An aspartate on a loop of the target, an archaeal restriction endonuclease, is met by consecutive CDR3 residues of the starting nanobody. Beside it lies a hydrophobic patch, bordered by glutamates, where CDR1 and CDR2 settle. All structures and outcomes here are computed, and none has been checked by experiment.

Target sequence: MEEEQDLKDLAASFLIPFLKEDRKKVKMIKDVKRETKNGKEYKFDFLILDEELNEEIGVLCKDWNRSISVNVVNSFVKTIKNLDLSFGIMIADKFSGPARVREENCDSLALINRGQMINWLQLKEENLSL

Starting nanobody, numbered sequentially along the chain: QVQLQESGGGLVQAGGSLRLSCTASGRIPIGYTMGWFRQAPGKDREFVAAIHWLGGTTDNAGSVKGRFTISRDNAKNTVYLQMNSLKPEDTAVYYCAAFRKSDRDGYGPNTYWGQGTQVTVSS

## Design 1: I30M

I30M, in CDR1, is predicted to be neutral. Isoleucine rests against the target's Ile57 and Phe87, while methionine keeps Phe87 and trades Ile57 for Leu19 and Arg23. The exchange appears even, and the starting nanobody remains the working design.

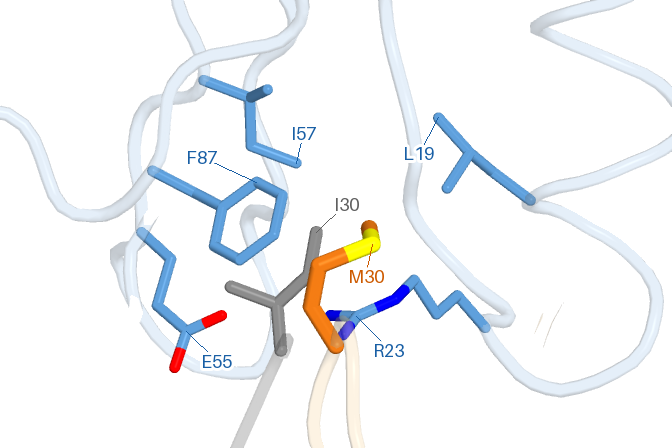
I30M, with the old side chain in gray, the new one in orange, and target residues including Leu19, Arg23, Ile57 and Phe87 in blue. The close-ups each come from a single predicted structure, whose polar contacts are dashed; the text counts only contacts that most of the models share.

## Design 2: S102E

The CDR3 mutation S102E is expected to reduce affinity and is dropped. Serine hydrogen-bonds to the target's loop aspartate, Asp107, through both backbone and side chain. The glutamate variant cannot be placed reliably, so repulsion between the acids is only a plausible explanation.

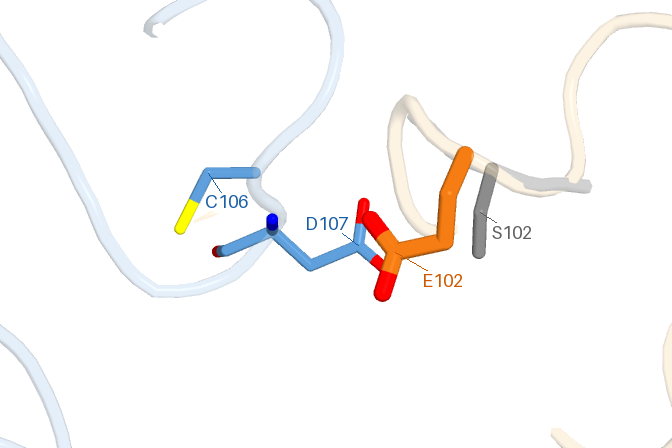
S102E laid onto the earlier pose, beside target Cys106 and Asp107.

## Design 3: S102T

S102T leaves predicted binding about the same and is not adopted. Threonine preserves the hydrogen bonds to target Asp107 and also touches Asn105, suggesting that either small hydroxyl side chain serves. Elsewhere, binder Arg27 gains a salt bridge to target Asp50, while some packing against target Glu52 and Glu104 is lost.

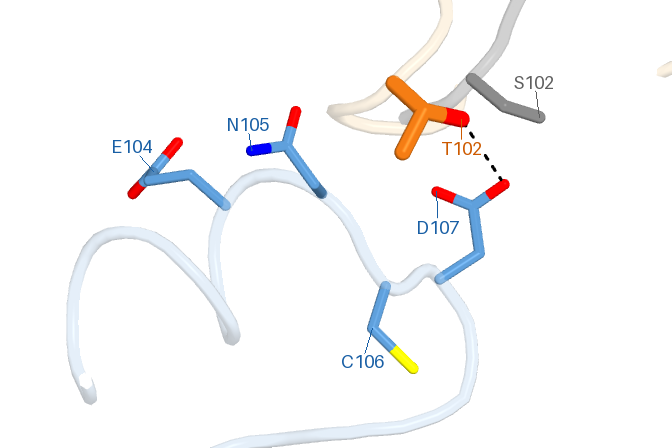
S102T with the target stretch from Glu104 to Asp107.

## Design 4: I28Q

I28Q, in CDR1, is computed to be unfavorable and is set aside. Isoleucine only grazes target Arg23, and the glutamine variant yields no dependable binding geometry. The contacts do not explain the loss.

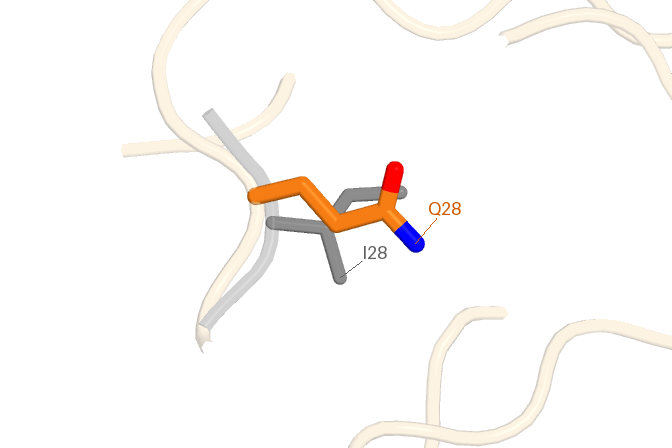
I28Q laid onto the earlier pose, with no target residue close enough to draw.

## Design 5: I30L

With I30L, the nanobody is about as likely to bind, by the model. Leucine meets the same target residues as isoleucine, Ile57 and Phe87. Together with methionine, this suggests that several similarly sized hydrophobic side chains fit. The working design keeps Ile30.

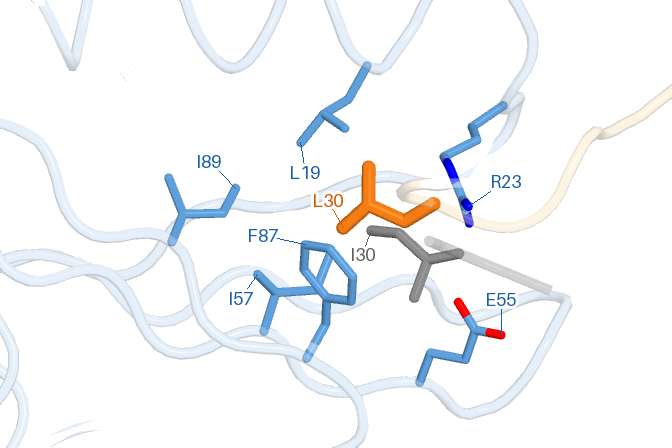
I30L among target residues including Ile57, Phe87 and Ile89.

## Design 6: G31V

G31V, in CDR1, is predicted to boost binding greatly. Glycine makes only glancing contact with target Phe87, whereas valine sits against Asp107. The branched side chain probably fills space beside the target loop and may also restrain CDR1. Val31 enters the working design.

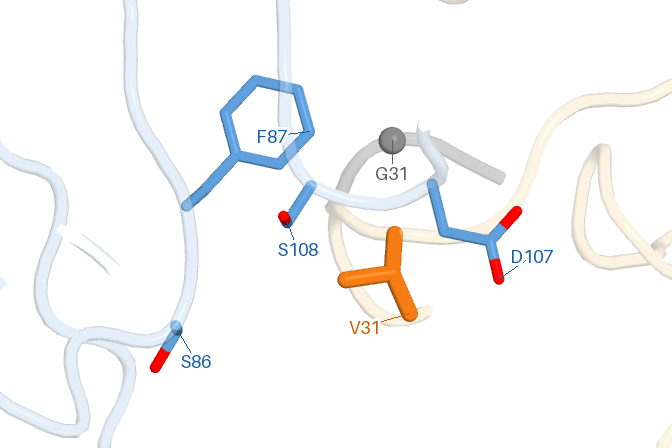
G31V beside target Ser86, Phe87, Asp107 and Ser108.

## Design 7: R27Y

R27Y, also in CDR1, is predicted to be deleterious. Tyrosine still lies against target Glu52 and Leu53, but lacks arginine's salt bridge to Glu52 and hydrogen bond to the Asp22 backbone. Binder Val31 also loses contact with target Asp107. This acidic edge seems to prefer a positive charge, and Arg27 stays.

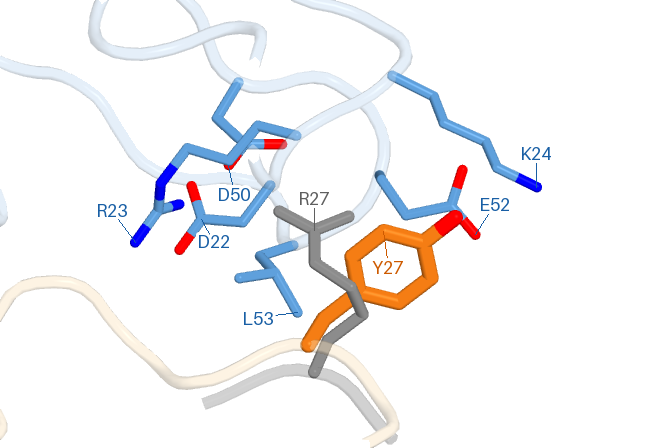
R27Y near target Asp22, Asp50, Glu52 and Leu53.

## Design 8: L54Y

The CDR2 mutation L54Y is expected to enhance affinity. Leucine contacts target Phe18 and Ile112, while tyrosine lies against Glu103 and Ala110. The ring may fit this border of the hydrophobic patch well enough to outweigh a lost backbone hydrogen bond from binder Ile28 to target Arg23. Tyr54 joins Val31 in the working design.

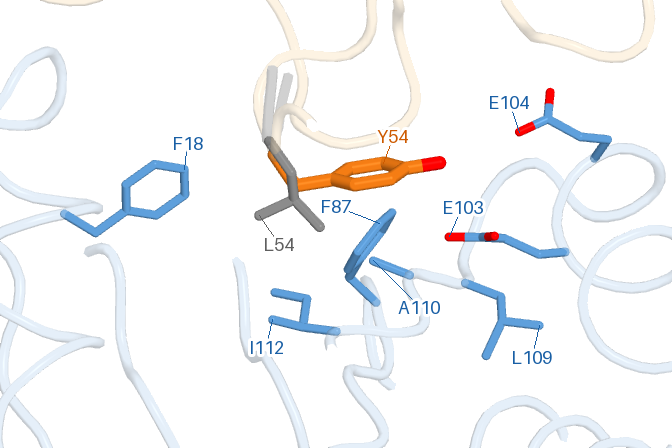
L54Y with target residues including Phe18, Glu103, Ala110 and Ile112.

## Design 9: W53M

W53M, next door in CDR2, is predicted to diminish binding. Tryptophan covers target Phe18, Leu19 and Phe87, but methionine merely brushes Phe18. Among other rearrangements, binder Tyr54 leaves target Ala110 for Leu19 and Arg23. A slender chain apparently cannot replace the broad indole, and Trp53 is retained.

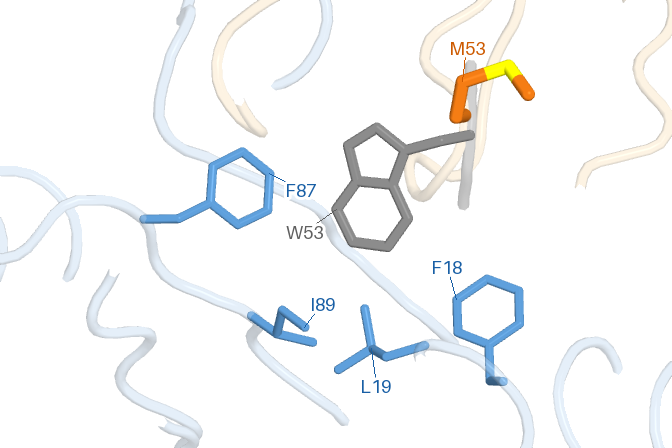
W53M facing target Phe18, Leu19, Phe87 and Ile89.

## Design 10: Y54F

Y54F makes the nanobody less likely to bind, by the model. Without the hydroxyl, the ring leaves target Glu103, keeps Ala110, and gains Phe18, Phe87, Ile89 and Ile112. The placement beside Glu103 may matter more than added hydrophobic contact. Tyrosine stays.

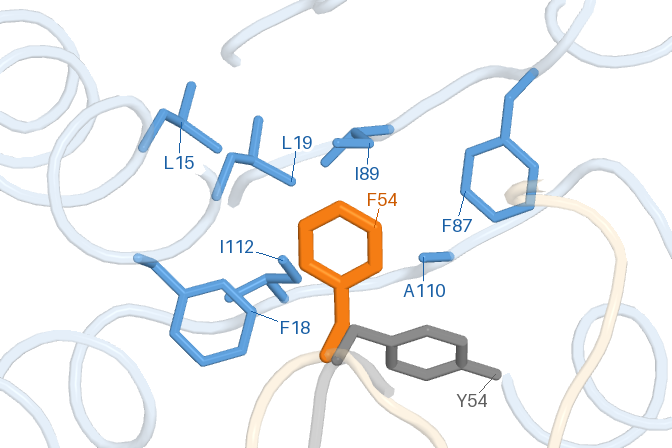
Y54F among target Phe18, Phe87, Ile89, Ala110 and Ile112.

## Design 11: Y54D

Y54D is computed to be strongly unfavorable and is discarded. It removes the ring that meets target Glu103 and Ala110, and the resulting complex is too uncertain to interpret. A short, charged side chain probably suits neither the hydrophobic surface nor the nearby glutamate.

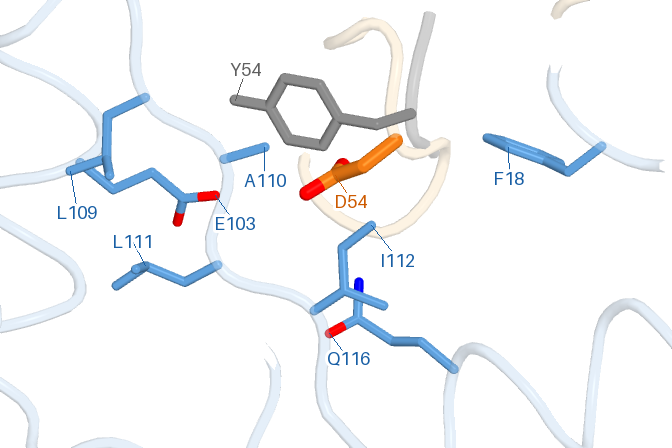
Y54D laid onto the earlier pose, near target Phe18, Glu103, Ala110 and Ile112.

## Design 12: K101G

K101G, in CDR3, is expected to reduce affinity sharply. Lysine hydrogen-bonds to the backbone of target Glu103, Cys106 and Leu109, lies along Glu104 and Asp107, and bonds to Asp107 through its own backbone. Glycine scarcely reaches Glu104. The pose shifts, and binder Ile30 loses target Glu55 and Ile57, suggesting that the lysine anchors the wider interface. It is kept.

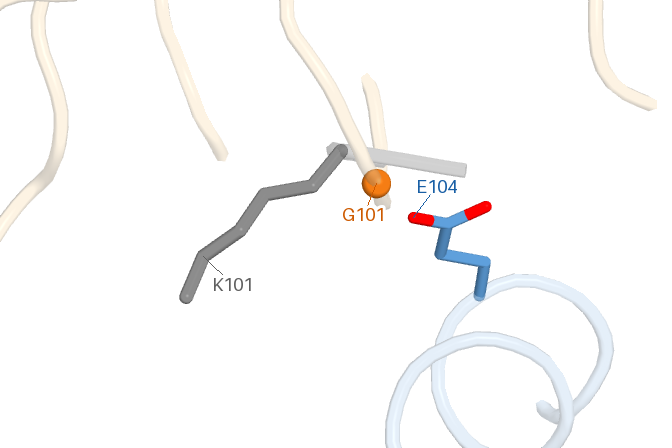
K101G beside target Glu104, with the old binder laid onto the new pose.

## Design 13: T58L

T58L, in CDR2, is predicted to be beneficial. Threonine has no consistent contact with the target, and leucine only skims Glu104, while binder Arg100 loses a salt bridge to target Asp107. These contacts do not account for the gain. The working design now carries Val31, Tyr54 and Leu58.

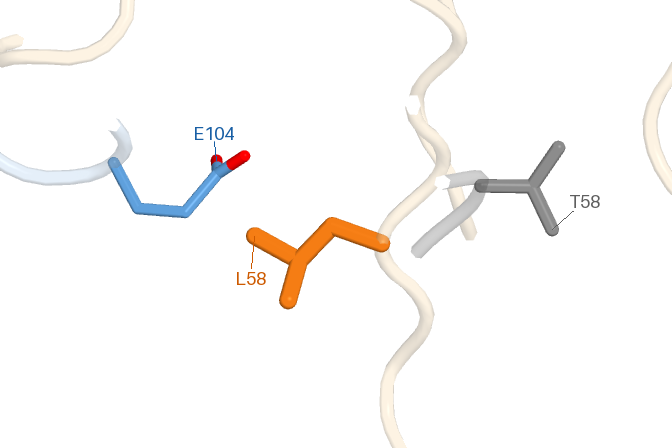
T58L near target Glu104.

## Design 14: Y54F with Leu58 present

Y54F, repeated on this working design, is predicted to be neutral. Phenylalanine now keeps tyrosine's contacts with target Glu103, Ala110 and Ile112, though binder Lys101 loses its packing against target Asp107. Compared with Design 10, this suggests that the hydroxyl is dispensable when the ring stays in place. The working design is unchanged.

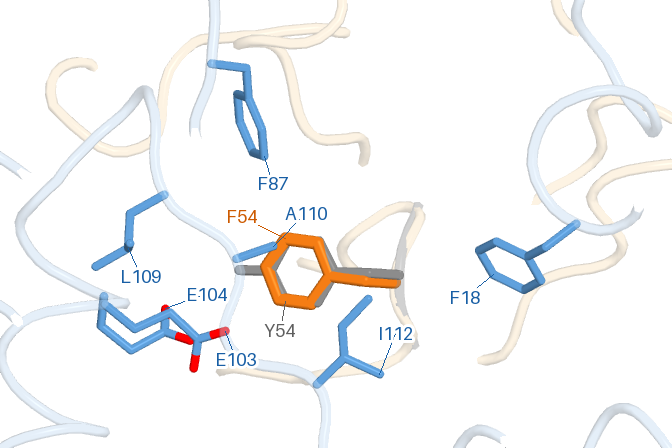
Y54F with target residues including Glu103, Ala110 and Ile112.

## Design 15: K101N

K101N is predicted to be severely deleterious and is not kept. Asparagine still hydrogen-bonds to the backbone of target Glu103 and Cys106 but misses Leu109, and binder Val31 loses target Asp107 and Ser108. Partial hydrogen bonding seems a poor substitute for lysine's reach and positive charge.

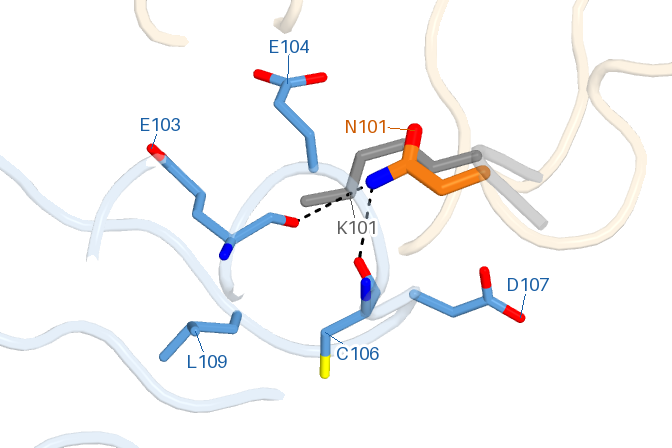
K101N among target Glu103, Glu104, Cys106, Asp107 and Leu109.

## What the target wants

The best design combines G31V, L54Y and T58L. Its interface is modelled with confidence, and it is predicted to be far more likely to bind than the starting nanobody.

Final sequence: QVQLQESGGGLVQAGGSLRLSCTASGRIPIVYTMGWFRQAPGKDREFVAAIHWYGGTLDNAGSVKGRFTISRDNAKNTVYLQMNSLKPEDTAVYYCAAFRKSDRDGYGPNTYWGQGTQVTVSS

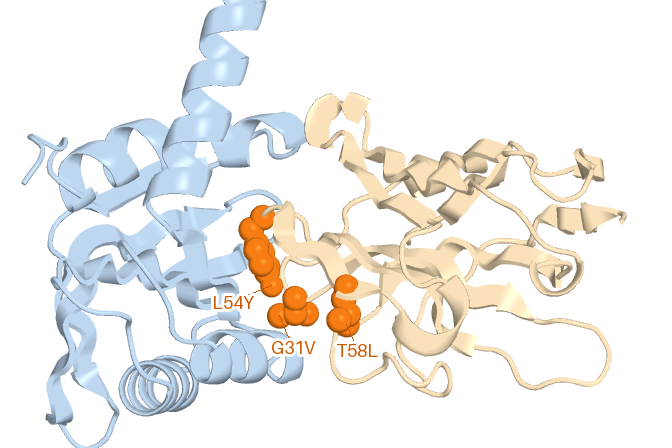
The final complex, with the target in pale blue, the binder in pale orange and the mutated side chains as orange spheres.

The predictions favor a binder that holds the target's Asp107 loop while covering the neighboring hydrophobic patch. At the loop, they call for lysine at binder position 101, valine rather than glycine at 31, and serine or threonine at 102. Over the patch, they favor tryptophan at 53, a medium-sized hydrophobic residue at 30, and an aromatic ring at 54 that reaches target Glu103, most dependably tyrosine. Binder Arg27 supplies a positive partner for target Glu52, while binder Ile28 and Leu58 are preferred for reasons the contacts leave open.

The predictions argue against acidic side chains at binder positions 54 and 102, against giving up the charge at 27 or the broad ring at 53, and especially against shortening Lys101 to an uncharged residue.